# Shaping a minibinder around a tyrosine on a helical bundle

A tyrosine, offering both an aromatic ring and a hydroxyl group, sits among lysines, asparagines and a phenylalanine on the helices of this site. The target is a four helix bundle protein from Candidatus Magasanikbacteria, possibly one domain of it, and the binder has 63 residues. All structures and binding outcomes here are computational predictions, presumably sensible guesses but not measured results.

Target sequence: MQDYHNLKLWKESLEFVKLVYRLVKMFPADEMYGLTSQLRRAAVSVMANVVEGRGKKTDKDFLKFLYISNGSLNECQCYFELAKELDYISEKQFDFIYKKSKEVGFLLYKLINSLSLQGQ

Starting binder: SKSKGMSREEKIAYGAEILEANPQVFKQLSNNLGQPYESPREQAEDLAELGKIDDFLEHEESR

Predicted starting complex, target first:
């Protein structure tokens, strides 16, 4: 039984998703099926791919999902930049959520790097 | 550990030295942090700002 609940990465990605869900409540209602929807999907994908990858039998398969998770994280960061440019969020809100995304990114770096070195 | 007992500034300088010596680590970490950095020093400073400089140094020293 693979248990993802002990991963710091899972715990921090869950907290990140919760923060994103709170942030998008600031977005205009007409973004409900636009940027709000896309950002929620991307944020959940960060967490979901960590969980999916942890359930795989091999480190190689785990790495594939961690790369997908990182891609979704970069997608979130792109959407944060857009939300700031559209004035949906303040500079301070942007700085906060972007910093939180970097914290998740650092944990992804450590795990990806560690698993890649083991494969050598 | 070489980093034990270092000041914050010394850790940043040491981290920058590691990143300068390992361009593949610098590039990979830039991808994971989601931004381009102009230099290894800038990236090490950001790691310190994130509160991750010690963790980074320990990780790289274990390689």
């Amino acid at each position: 039984m693979q248990d993802y609940h002990n991963l710091k990465l899972w715990k921090e990605s869950l907290e990140f998703v919760k923060l994103v869900y709170r942030l998008v409540k600031m977005f205009p209602a007409d973004e409900m099926y636009g940027l709000t929807s896309q950002l929620r999907r991307a944020a959940v994908s960060v967490m979901a791919n960590v969980v999916e990858g942890r359930g795989k039998k091999t480190d190689k398969d785990f790495l594939k999902f961690l790369y997908i998770s990182n891609g979704s994280l970069n997608e979130c960061q792109c959407y944060f930049e857009l939300a700031k440019e559209l004035d949906y969020i303040s500079e301070k809100q942007f700085d906060f959520i972007y910093k939180k995304s970097k914290e998740v990114g650092f944990l992804l770096y450590k795990l990806i790097n560690s698993l890649s070195l083991q494969g050598q | 550990s070489k980093s034990k007992g270092m000041s914050r500034e010394e850790k940043i300088a040491y981290g920058a030295e590691i990143l300068e010596a390992n361009p593949q680590v610098f590039k990979q970490l830039s991808n994971n942090l989601g931004q381009p950095y102009e230099s290894p020093r800038e990236q090490a400073e950001d790691l310190a700002e994130l509160g991750k400089i010690d963790d980074f140094l320990e990780h790289e020293e274990s390689r």

Each step mutates the parent sequence, meaning the best design so far, and is compared with it.

## Step 1: L29N+N32Q

What follows from L29N+N32Q, both in binder helix 2?

Result: The pair is expected to hurt. In the parent sequence, Leu29 and Asn32 lie against the target's Tyr109, and Asn32 hydrogen-bonds to target Asn70. The mutant cannot be placed reliably, so its contacts are unknown and neither mutation can be singled out.

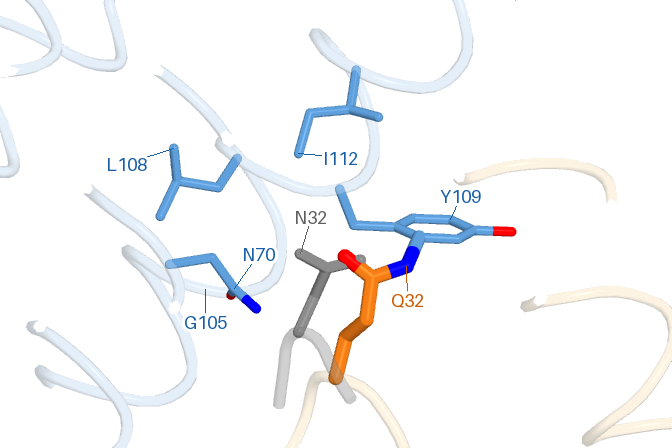
N32Q near target Asn70 and Tyr109, with the old side chain gray, the new one orange and target residues blue, as in all close-ups. Here and below, any dashes link polar atoms that lie close in one sampled model; only those that persist from model to model count as bonds in the text.

## Step 2: Q35H

How does Q35H, in the loop after helix 2, affect binding?

Result: Predicted affinity is lower. Gln35 hydrogen-bonds to target Lys102, but the histidine variant has no trustworthy binding geometry to compare. The starting design remains the parent sequence.

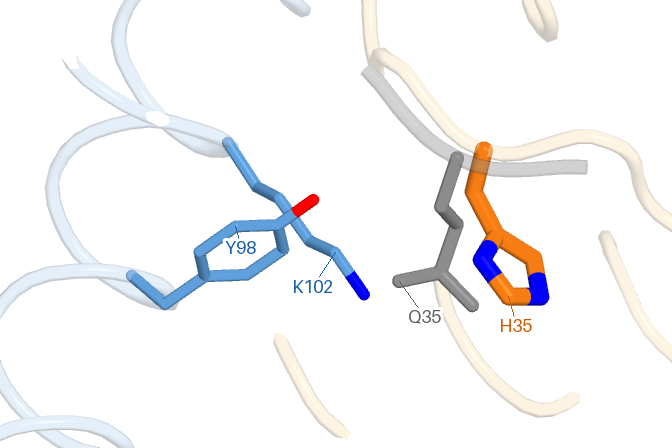
Q35H beside target Tyr98 and Lys102.

## Step 3: Q28V+H59F

What happens with Q28V+H59F, in helices 2 and 4?

Result: The combination is predicted to be beneficial and is carried forward. Val28 touches target Tyr109, as Gln28 did. Phe59 keeps the histidine's packing against target Tyr109 and Lys110, and rests on Asn113 instead of hydrogen-bonding to it. A nonpolar ring may suit this surface, though the two mutations are not separated here.

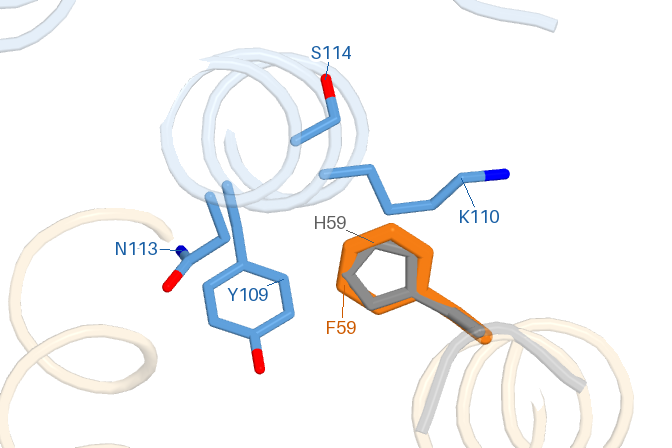
H59F among target Tyr109, Lys110, Asn113 and Ser114.

## Step 4: Q35H

What does the loop mutation Q35H do in this parent sequence?

Result: Here it is expected to help, and it is kept. His35 only grazes target Lys102, where Gln35 made a hydrogen bond, so the contacts do not explain the gain. The contrast with step 2 suggests that a mutation's effect can depend on the surrounding sequence.

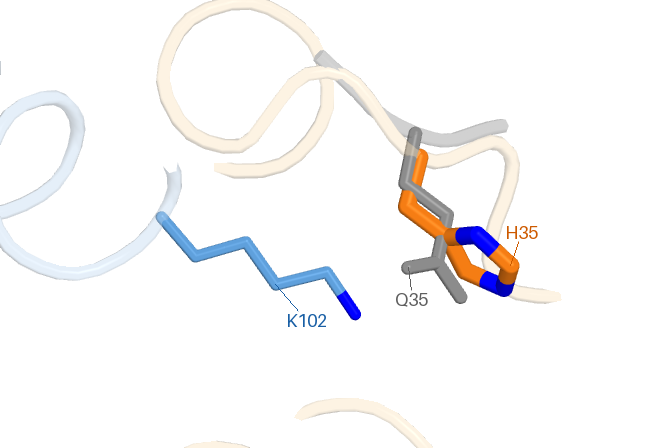
Q35H next to target Lys102.

## Step 5: Q24P+K52M

How does the binder fare with Q24P+K52M, in helices 2 and 4?

Result: Predicted affinity is much lower. Met52 keeps the lysine's packing against target Glu103 and Phe106 while removing a positive charge near target Lys8. Binder Asn32 also gains packing against target Asn70. Position 24 has no consistent target contact either way; proline might disturb the helix, but its share of the loss is unknown.

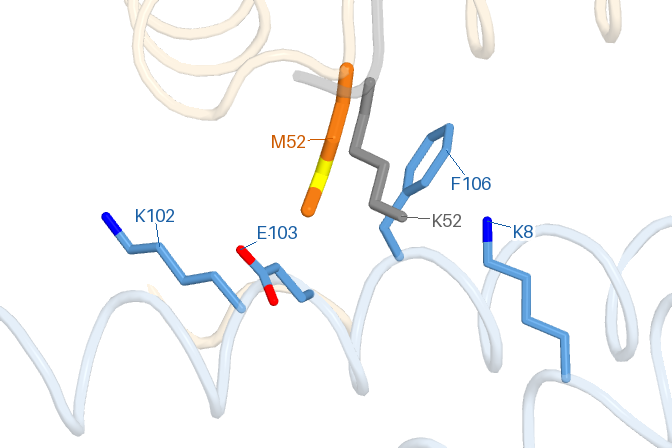
K52M with target Lys8, Lys102, Glu103 and Phe106.

## Step 6: D46E

What comes of lengthening an acidic side chain in helix 3 with D46E?

Result: This is predicted to be strongly deleterious. Glu46 retains the aspartate's salt bridge to target Lys102 and adds packing there. Binder Asn32 gains contact with target Gly105, and His35 bonds to Lys102. However, binder Leu33 loses its backbone hydrogen bond to target Gln77 and its packing on Phe106, while Lys52 leaves Glu103. The extra length seems to shift the interface unfavorably.

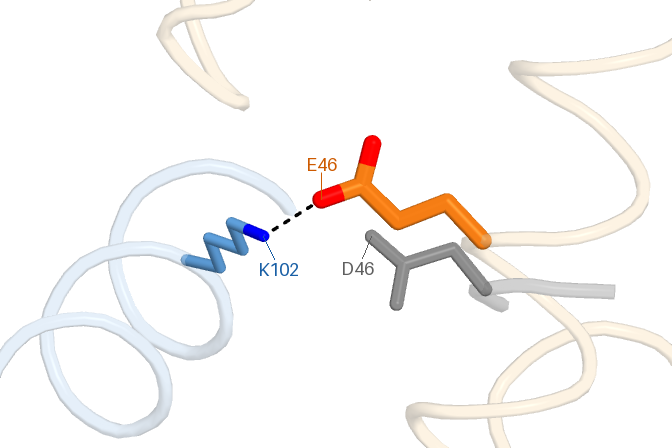
D46E facing target Lys102.

## Step 7: L50E+K52Y

What is the effect of L50E+K52Y, in helices 3 and 4?

Result: These mutations are expected to hurt badly. In the parent sequence, Leu50 rests against target Lys99 and Lys102, and Lys52 against Glu103 and Phe106. An acid might seem a natural partner for those target lysines, but the mutant yields no dependable pose from which to read a cause.

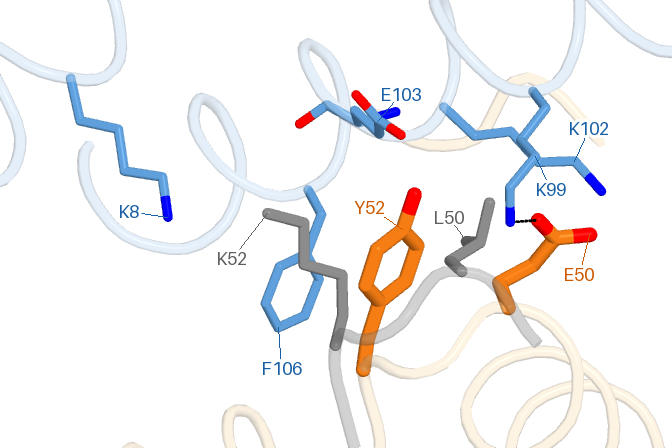
L50E+K52Y near target Lys8, Lys99, Lys102, Glu103 and Phe106.

## Step 8: K52F

What does K52F, in helix 4, do on its own?

Result: Predicted affinity is lower. Phe52 contacts target Glu103 and Phe106, as lysine does, without the like charge near target Lys8. The contacts give no clear reason for the loss. Lysine may be useful because its charge complements Glu103, which methionine, tyrosine and phenylalanine cannot do.

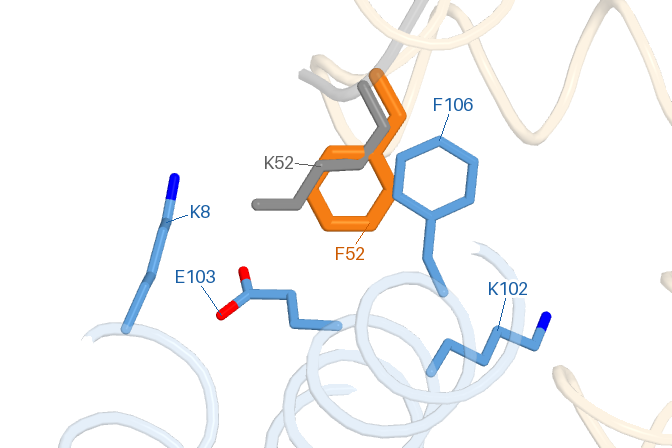
K52F with target Lys8, Lys102, Glu103 and Phe106.

## Step 9: P36V

How does P36V, in the loop after helix 2, change things?

Result: It is predicted to be neutral, and the parent sequence stays. Neither proline nor valine makes lasting contact with the target, which may explain the indifference.

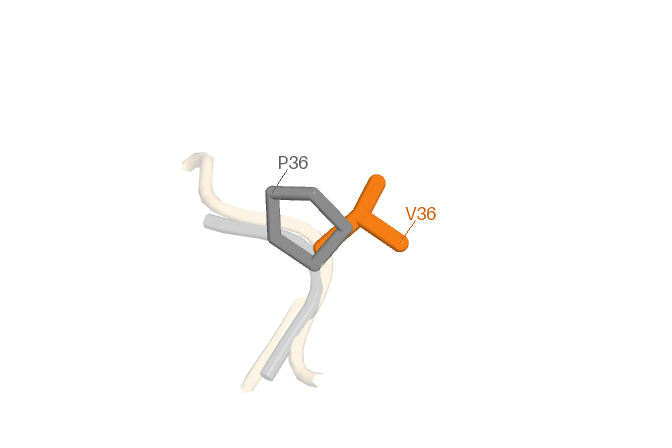
P36V, with no target residue close enough to draw.

## Step 10: V28Q

What happens when V28Q returns helix 2 to its starting sequence?

Result: Predicted affinity is higher, and the mutation is retained. Gln28 keeps the valine's contact with target Tyr109, and its longer, polar side chain hydrogen-bonds to Asn113. Binder Asn32 also gains packing against target Asn70. This suggests that H59F drove the gain in step 3, although it is never tested alone.

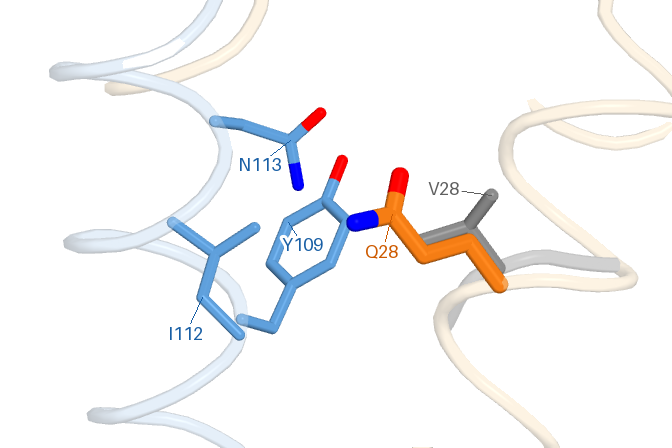
V28Q beside target Tyr109, Ile112 and Asn113.

## Step 11: L33F

How does L33F, at the end of helix 2, affect the design?

Result: The mutation is expected to hurt. Like leucine, Phe33 packs against target Lys102 and Phe106 and hydrogen-bonds through its backbone to Gln77. Binder Asn32, however, loses its packing against target Asn70, so the larger ring may displace its neighbor.

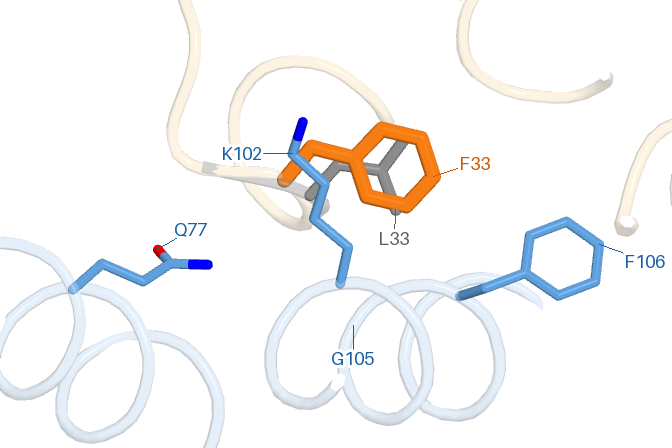
L33F among target Gln77, Lys102, Gly105 and Phe106.

## Step 12: L50Y

What does L50Y do in helix 3?

Result: Predicted affinity is far lower. Tyr50 keeps the leucine's contacts with target Lys99 and Lys102 and also reaches Glu103. No lost contact accounts for the drop; a compact aliphatic group may simply fit the lysines' hydrocarbon stems better.

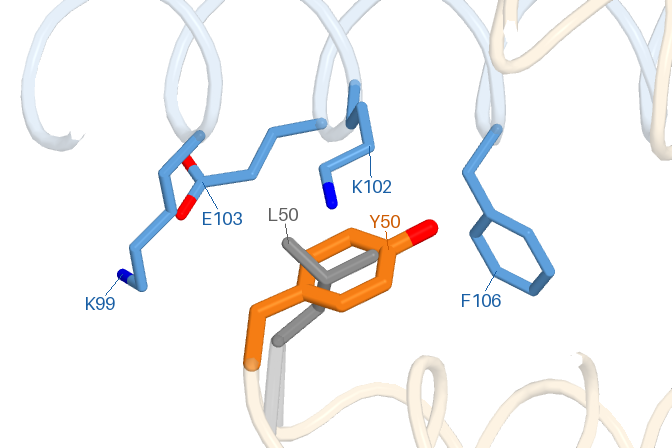
L50Y against target Lys99, Lys102, Glu103 and Phe106.

## Step 13: V25M+D55Q

What follows from V25M+D55Q, in helices 2 and 4?

Result: Together they are predicted to be deleterious. Met25 meets target Tyr109, as valine does. Gln55 stays on target Phe106 but trades the aspartate's salt bridge and packing with Lys110 for a hydrogen bond, while binder Phe59 gains contact with target Ser114. The lost charge pairing is a plausible cause, though Met25 may contribute.

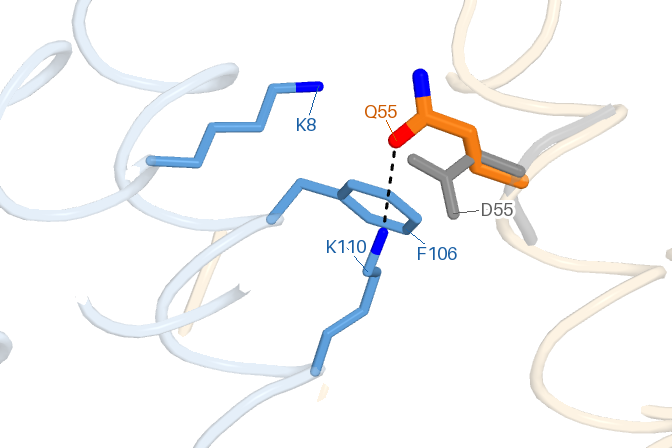
D55Q near target Lys8, Phe106 and Lys110.

## Step 14: L33W

How does the binder respond to L33W in helix 2?

Result: Tryptophan is expected to hurt greatly. Trp33 preserves the leucine's contacts, adds a hydrogen bond to the backbone of target Lys102 and touches Gly105. Binder Leu50 also reaches target Glu103. Despite these additions, the loss grows from phenylalanine to tryptophan, suggesting limited room.

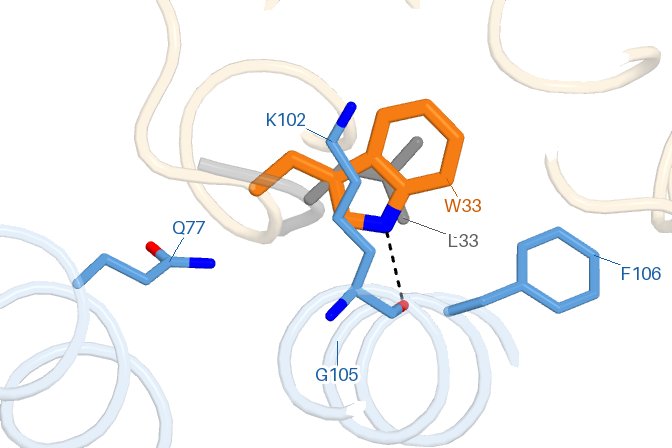
L33W among target Gln77, Lys102, Gly105 and Phe106.

## Step 15: L50D+F59D

What comes of L50D+F59D, which puts acids in helices 3 and 4?

Result: Predicted affinity is much lower. Asp50 swaps packing for salt bridges with target Lys99 and Lys102. Asp59 pairs with target Lys110 but gives up the ring's packing against Tyr109, Lys110 and Asn113. Binder Gln28 loses its bond to Asn113, and Lys52 is no longer near target Lys8. For this pair, charge attraction apparently cannot replace nonpolar contact.

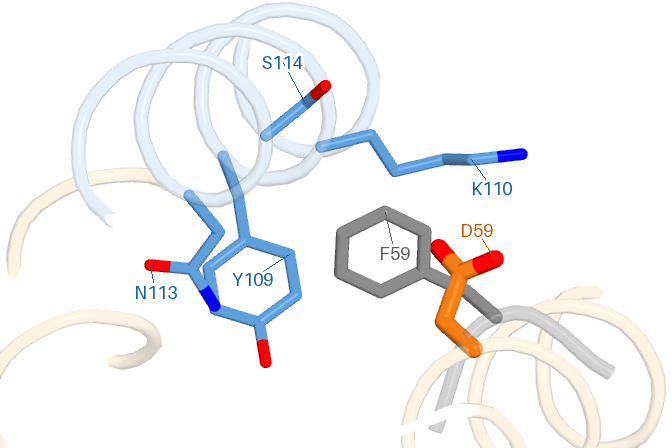
F59D among target Tyr109, Lys110, Asn113 and Ser114.

## Step 16: Q28E

What is the effect of exchanging an amide for an acid with Q28E in helix 2?

Result: It is predicted to be deleterious. Gln28 rests on target Tyr109 and hydrogen-bonds to Asn113, whereas Glu28 only brushes them. Glutamate has similar reach but cannot donate a side-chain hydrogen bond, and its charge may prefer water.

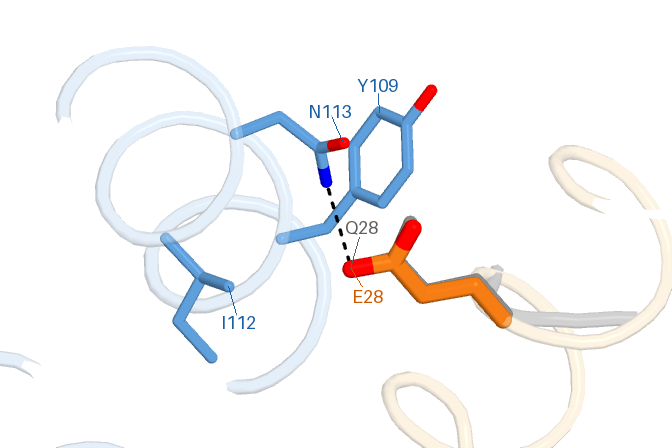
Q28E beside target Tyr109, Ile112 and Asn113.

## The best design

The step 10 design is the best overall. It differs from the start only by Q35H+H59F, yet its predicted affinity is much higher, and its interface is modelled with confidence.

Final binder: SKSKGMSREEKIAYGAEILEANPQVFKQLSNNLGHPYESPREQAEDLAELGKIDDFLEFEESR

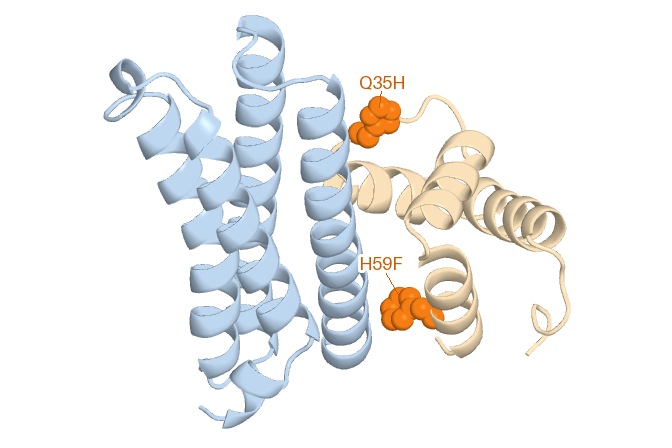
The final complex, with the target pale blue, the binder pale orange and side chains that differ from the start as orange spheres.

## What this target wants

The predictions favor a binder that surrounds the target's Tyr109 and Phe106. Binder Val25, Gln28, Leu29, Asn32 and Phe59 pack against Tyr109, and Glu60 hydrogen-bonds to it. Binder Leu33, Leu47, Lys52, Asp55 and Phe56 cover Phe106. The backbone of binder residues 31, 33 and 34 adds hydrogen bonds to target Asn70, Asn74, Gln77 and Tyr98.

The favored binder side chains are a neutral amide at 28, reaching target Asn113, leucines at 33 and 50, and probably a nonpolar ring at 59. Aspartate at 46, and probably at 55, suits target Lys102 and Lys110 respectively. Lysine is preferred at 52 despite nearby target Lys8, while histidine's advantage at 35 depends on context.

The predictions argue against aromatic bulk at 33, 50 and 52, glutamate at 28 or 46, and trading nonpolar packing for salt bridges at 50 and 59 together.